# Swapping side chains in an antibody against the HicA toxin

How does an antibody grip a surface that is already comfortable in water? This site on a bacterial HicA family toxin, from a type II toxin-antitoxin system, is crowded with basic and polar side chains, and a binder must compensate for the water it displaces.

Target sequence: MGKYQKLLSSILSGRSDANIEFDELCRLLERLGFEQRVRGSHHIFRKSGVHERPNLQSTGGKAKPYQVKQVREIITRYKLSE

Starting antibody Fv: VH: EVTLKESGPALVKPTQTLTLTCTFSGFSLTADEMGDGWIRQPPGKALEWLANIEGDHYKYYNPSLKNRLTISKDTSKNQVVLTMTNMDPVDTATYYCARLLDKIIDVWGQGTMVTVSS VL: DIQMTQSPSSLSASVGDRVTITCLASEDIDGFLAWYQQKPGKAPKLLIYAADTLQSGVPSRFSGSGSGTDYTLTISSLQPEDFATYYCQQYVESAYTFGGGTKVEIK

The two are predicted to dock like this:
Amino acid sequence: MGKYQKLLSSILSGRSDANIEFDELCRLLERLGFEQRVRGSHHIFRKSGVHERPNLQSTGGKAKPYQVKQVREIITRYKLSE
Amino acid sequence: EVTLKESGPALVKPTQTLTLTCTFSGFSLTADEMGDGWIRQPPGKALEWLANIEGDHYKYYNPSLKNRLTISKDTSKNQVVLTMTNMDPVDTATYYCARLLDKIIDVWGQGTMVTVSS
Amino acid sequence: DIQMTQSPSSLSASVGDRVTITCLASEDIDGFLAWYQQKPGKAPKLLIYAADTLQSGVPSRFSGSGSGTDYTLTISSLQPEDFATYYCQQYVESAYTFGGGTKVEIK
């Protein structure tokens, strides 16, 4: 199982939301087809067919837990892991 | 039902420190998904964002008011506290607390008017 | 800071009118824009977020549109309860600035 498949499984489980590396979350979103635009500390993601536009901020190199939950909900809703 | 209630002094003298308390009902501040914020509105003027606290430790302040603002959270009392130092008559405004979901203000308190004068 | 310029600053309209309010950002805000309604003596109320998504309980006569720097709030058929001041707010980055407001008055 590759690095991003392990990360994806970790996000989908919901058990590790406080321990998701920010840069790895951003690269996962790009791998899932999101385009990233950086505005200061804000990392904004868009994907055709996805209504939501995640606006993520790092804290100490980690993703914020509530934003990991937002990403999980998008992946599930649009079936991006299938 | 979620409600927010601001409390604090109605009158403050110049140079004094303002302390405002926001008390939440209908949800717990222990949830990391929600934030609390403070916005003010001078009489007849536009709204101005002051500060947000998200979770226990993600604090954000309006840069134009830097060093004057402190926001903190007391989960045992279901309260968020804003402190603003060195008050001036131009700081006369209605102060609102607010609930945030992902930076979006989805619930506003009724507001409390604070007058700064000698 | 990103400046938000609303226009017009005020307008007069009759019940049943179509009303359009614009909000211009000084930089691209990527659709991270909210609209609020504020009646005199009351706290603001969220109408629209993400530029075009209606908050639960908001009447369908309200709609939002726009992208980049240019955003619009439209009230398709103005009702008596819609006479208020409307504010936009960008929430893409600090200081999460508000527009100056648009007061909608009875003609």

Binder residues are marked HC (heavy chain) or LC (light chain), and each chain is numbered sequentially rather than by an antibody scheme. Every structure and outcome here reflects how a computational model sees the interface, and none is a laboratory measurement. The starting design is the first lead.

## Round 1: HC Y to K at position 60, LC G to P at position 31

Q: What follows from a positive charge in CDR-H2 and a rigid residue in CDR-L1?

A: Predicted binding is greatly reduced. In the current lead, HC Y60 rests against target Q57 and hydrogen-bonds to target K64, while LC G31 grazes target R53. The variant cannot be placed reliably. Charge repulsion or a constrained loop could be responsible, but the swaps are not separated.

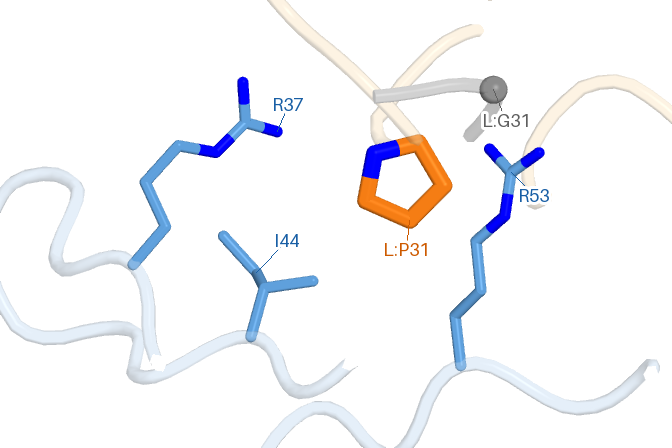
LC G to P at position 31, with the old residue gray, the new one orange, and target R37, I44 and R53 blue. The close-ups each come from a single predicted structure, whose polar contacts are dashed; the discussion ignores those that don't recur across predictions.

## Round 2: LC D to G at position 30

Q: What happens when this CDR-L1 side chain is removed?

A: The variant is a far poorer predicted binder. LC D30 forms salt bridges with target R37 and R46 and lies against target I44. G offers neither charge nor bulk, which probably explains why no dependable binding arrangement emerges.

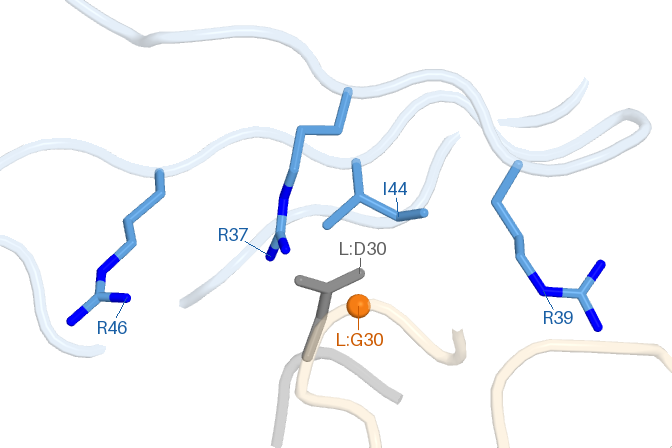
LC D to G at position 30, with target R37, R39, I44 and R46.

## Round 3: LC D to E at position 52

Q: Does a longer acid in CDR-L2 matter?

A: Predicted binding is essentially unchanged, and the current lead stays. Either acid only brushes target H51, suggesting a peripheral position.

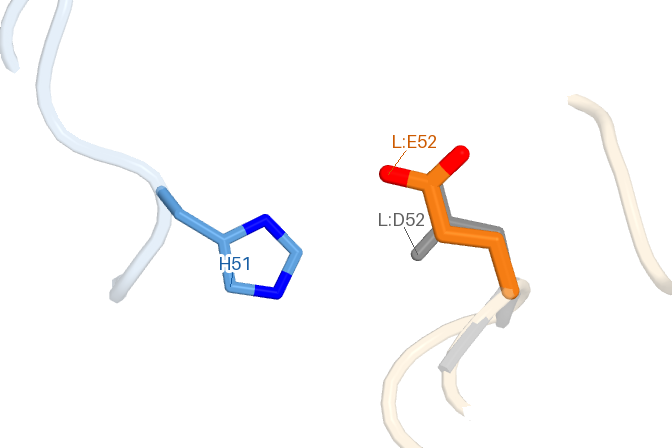
LC D to E at position 52, with target H51.

## Round 4: HC Y to R at position 58, LC F to N at position 32

Q: How do a base and an amide compare with aromatic rings in CDR-H2 and CDR-L1?

A: The calculation strongly disfavors the pair. Beforehand, HC Y58 leans on target T59 and K64, and LC F32 covers target I44, R53 and N55. Afterward, the docking is uncertain. HC R58 may repel target K64, and LC N32 may offer too little surface, but neither can be blamed alone.

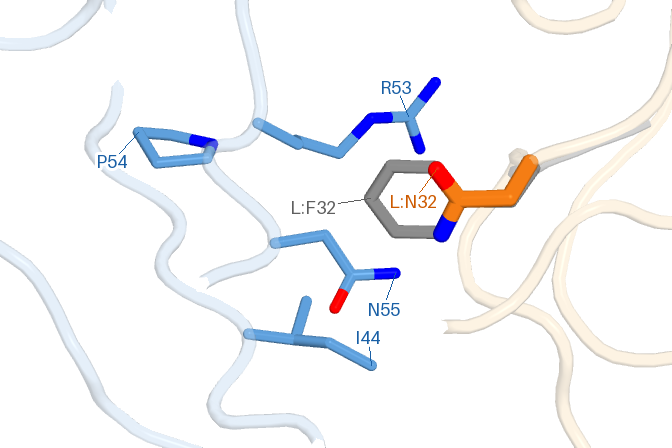
LC F to N at position 32, overlaid on the earlier design's pose, with target I44, R53, P54 and N55.

## Round 5: LC D to Y at position 30, LC D to S at position 52

Q: What if these acids become neutral, hydroxyl-bearing residues?

A: The result is expected to be a much weaker binder. No trustworthy complex is modelled. LC Y30 cannot supply the salt bridges to target R37 and R46, whereas LC D52 has only marginal contact with target H51 to lose. Given round 2, position 30 is the likelier cause.

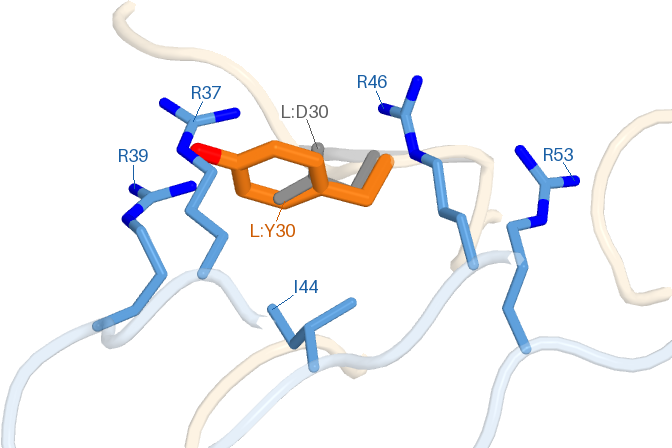
LC D to Y at position 30, overlaid on the earlier design's pose, with target R37, R39, I44, R46 and R53.

## Round 6: LC F to T at position 32

Q: How does a small, branched residue fare here in CDR-L1?

A: This swap is computed to be highly unfavorable. The ring that meets target I44, R53 and N55 is gone, and the antibody has no clear placement. A broad face probably fits that patch better than a short polar group, consistent with round 4.

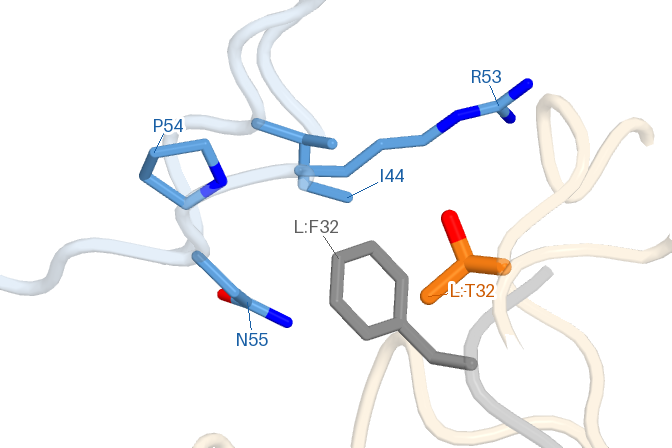
LC F to T at position 32, with target I44, R53, P54 and N55.

## Round 7: HC Y to D at position 58

Q: What comes of trading a CDR-H2 ring for a short acid?

A: Predicted binding is greatly improved, and this variant becomes the current lead. Packing against target T59 and K64 gives way to a salt bridge with K64. Elsewhere, HC D32 gains contacts with target P65 and Y66, and HC D102 hydrogen-bonds to target Y66. HC E54 and HC Y60 lose their bonds to target K64, and LC V92 leaves target I44. The benefit may come from the charge, or from the interface resettling without the ring.

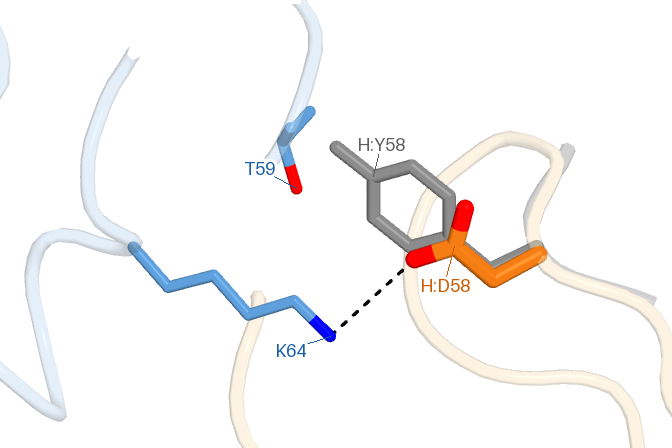
HC Y to D at position 58, with the old binder overlaid on the new pose beside target T59 and K64.

## Round 8: LC V to E at position 92

Q: What does an extra acid do in CDR-L3?

A: It makes a much poorer predicted binder. In the current lead, LC V92 sits against target R39, and its backbone hydrogen-bonds to target N55. The variant yields no reliable structure to inspect. Perhaps compact V supports a loop fit that a longer, polar side chain disturbs, despite the nearby positive charge.

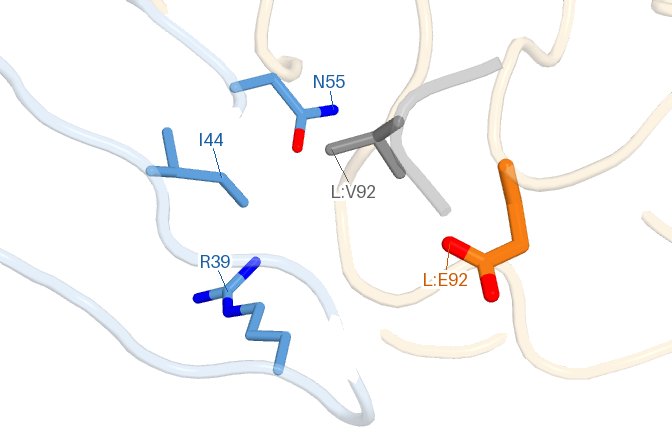
LC V to E at position 92, with target R39, I44 and N55.

## Round 9: LC D to G at position 30

Q: How does this CDR-L1 swap fare with HC D58 present?

A: Again, predicted binding is sharply reduced. LC D30 here pairs with target R37 and touches target I44, and without it the binding arrangement is unresolved. The heavy-chain gain apparently cannot compensate.

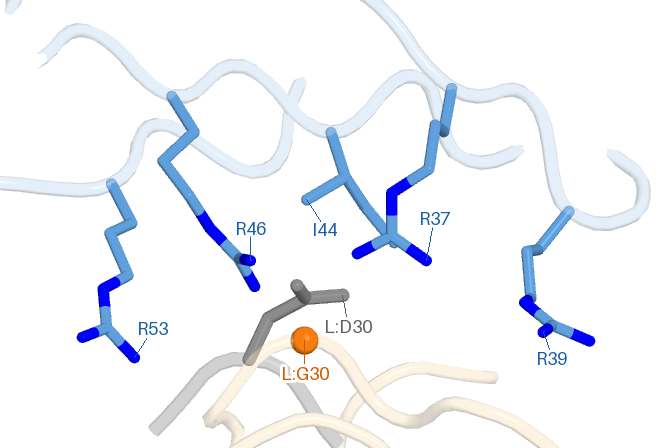
LC D to G at position 30, with target R37, R39, I44, R46 and R53.

## Round 10: HC Y to H at position 60

Q: What is the effect of a smaller ring in CDR-H2?

A: The swap is disfavored by the calculation. HC Y60 hydrogen-bonds to target Q57, while HC H60 finds no lasting partner, possibly for lack of reach. Backbone bonds from LC V92 to target N55 and from LC S94 to target H42 also disappear. New salt bridges from HC E54 and HC D56 to target K64 seem not to offset these losses.

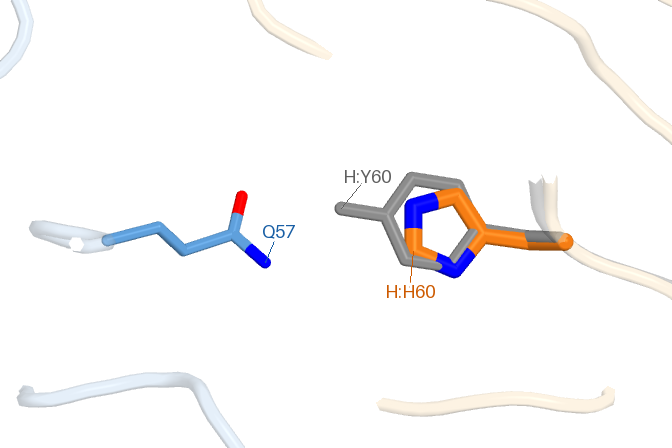
HC Y to H at position 60, with target Q57.

## Round 11: LC E to D at position 93

Q: Does shortening a CDR-L3 acid change anything?

A: The variant is a better predicted binder and becomes the current lead. LC D93 keeps the salt bridge to target R39 and now also nestles against it. Framework residue LC I2 joins in, while LC D28 and LC V92 lose their contacts with that target residue. The shorter acid may hold it more snugly.

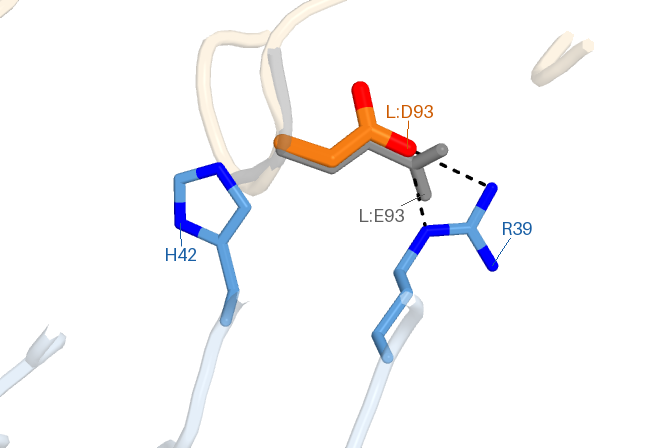
LC E to D at position 93, with target R39 and H42.

## Round 12: HC D to M at position 32, LC V to Q at position 92

Q: How do longer, neutral side chains fare in CDR-H1 and CDR-L3?

A: Together they are computed to be very unfavorable. In the current lead, HC D32 touches target Y66 and the LC V92 backbone bonds to target N55. The variant's placement is too uncertain to compare. Another long polar residue at LC position 92 echoes round 8, although HC M32 could also contribute.

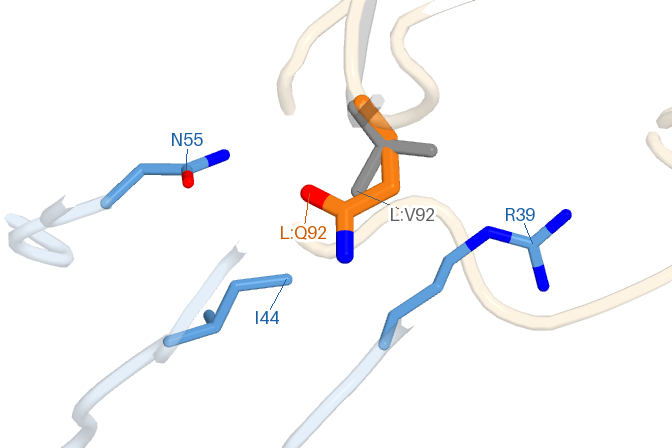
LC V to Q at position 92, overlaid on the earlier design's pose, with target R39, I44 and N55.

## Round 13: HC D to A at position 58, HC D to E at position 102

Q: What results from removing a CDR-H2 acid while lengthening one in CDR-H3?

A: This design is expected to be a stronger binder, and both swaps enter the current lead. HC A58 gives up the salt bridge and only skims target K64, but HC E54 and HC D56 now pair with that residue. HC D56 also hydrogen-bonds to target T59. HC E102 still bonds to target Q70 and rests on target Y66, though the hydrogen bond to Y66 is lost. Neither swap earns sole credit, but an acid at HC position 58 appears dispensable when its neighbors take over.

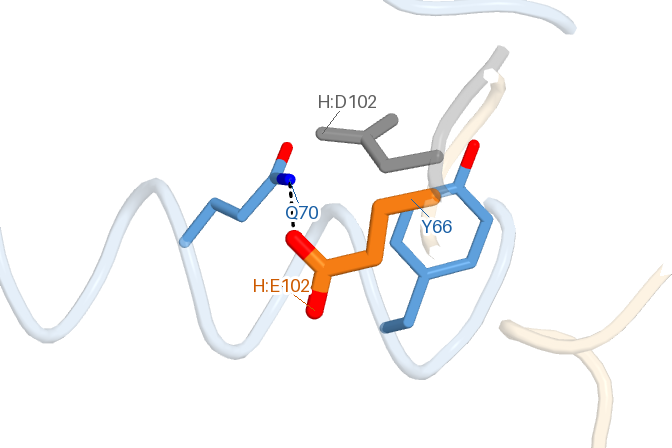
HC D to E at position 102, with target Y66 and Q70.

## Round 14: LC D to Q at position 52

Q: What if this CDR-L2 acid becomes an amide?

A: The calculation has no real preference, so the current lead stands. The faint contact with target H51 fades, and the LC V92 backbone gains a hydrogen bond to target H42. Charge at LC position 52 seems to matter little.

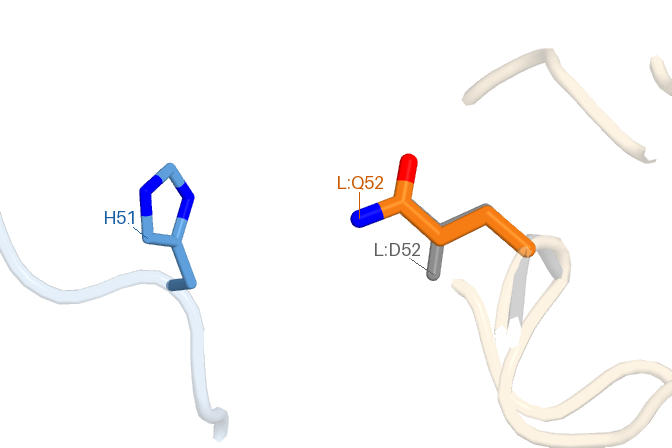
LC D to Q at position 52, with target H51.

## Round 15: LC D to E at position 30

Q: How does a longer acid fare in CDR-L1?

A: Predicted binding is about the same, and the swap is not kept. Both acids form salt bridges with target R37, R46 and R53 and lie against target I44. Alongside the G and Y variants, this suggests that charge matters more than exact length.

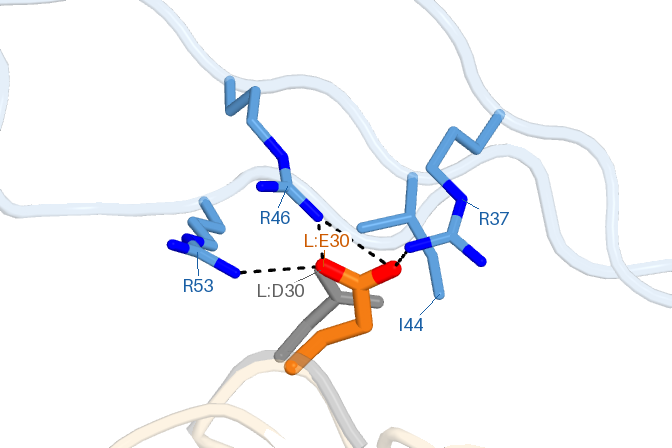
LC D to E at position 30, with target R37, I44, R46 and R53.

## What this target wants

The best design comes from round 13 and is a far better predicted binder than the start. Its net swaps are HC Y to A at position 58, HC D to E at position 102, and LC E to D at position 93.

Final sequence: VH: EVTLKESGPALVKPTQTLTLTCTFSGFSLTADEMGDGWIRQPPGKALEWLANIEGDHAKYYNPSLKNRLTISKDTSKNQVVLTMTNMDPVDTATYYCARLLEKIIDVWGQGTMVTVSS VL: DIQMTQSPSSLSASVGDRVTITCLASEDIDGFLAWYQQKPGKAPKLLIYAADTLQSGVPSRFSGSGSGTDYTLTISSLQPEDFATYYCQQYVDSAYTFGGGTKVEIK

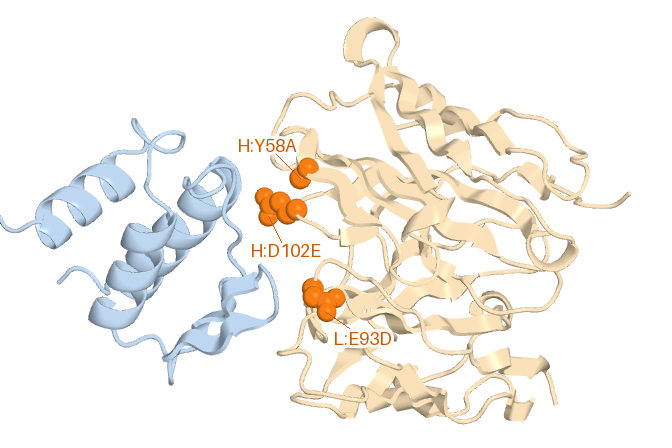
The whole final complex, with the target pale blue, the binder pale orange, and side chains that differ from the start as orange spheres.

The predictions favor well-placed acids facing the target's basic residues: D or E at LC position 30 for target R37, R46 and R53, LC D93 alongside LC E27 for target R39, and HC E54 and HC D56 for target K64. They also favor a small residue at HC position 58, either D or, together with HC E102, A.

Around these charges, they favor keeping the LC F32 ring against target R53 and N55, HC Y60 within reach of target Q57, and compact LC V92 beside target N55. HC D32 and HC E102 flank target Y66 in the model, although neither is tested alone. LC position 52 tolerates E or Q.

The predictions argue against removing the acid at LC position 30, shrinking the rings at LC position 32 or HC position 60, and placing a long polar residue at LC position 92. Positive charges at HC positions 58 and 60 also look risky, though that evidence comes only from paired swaps.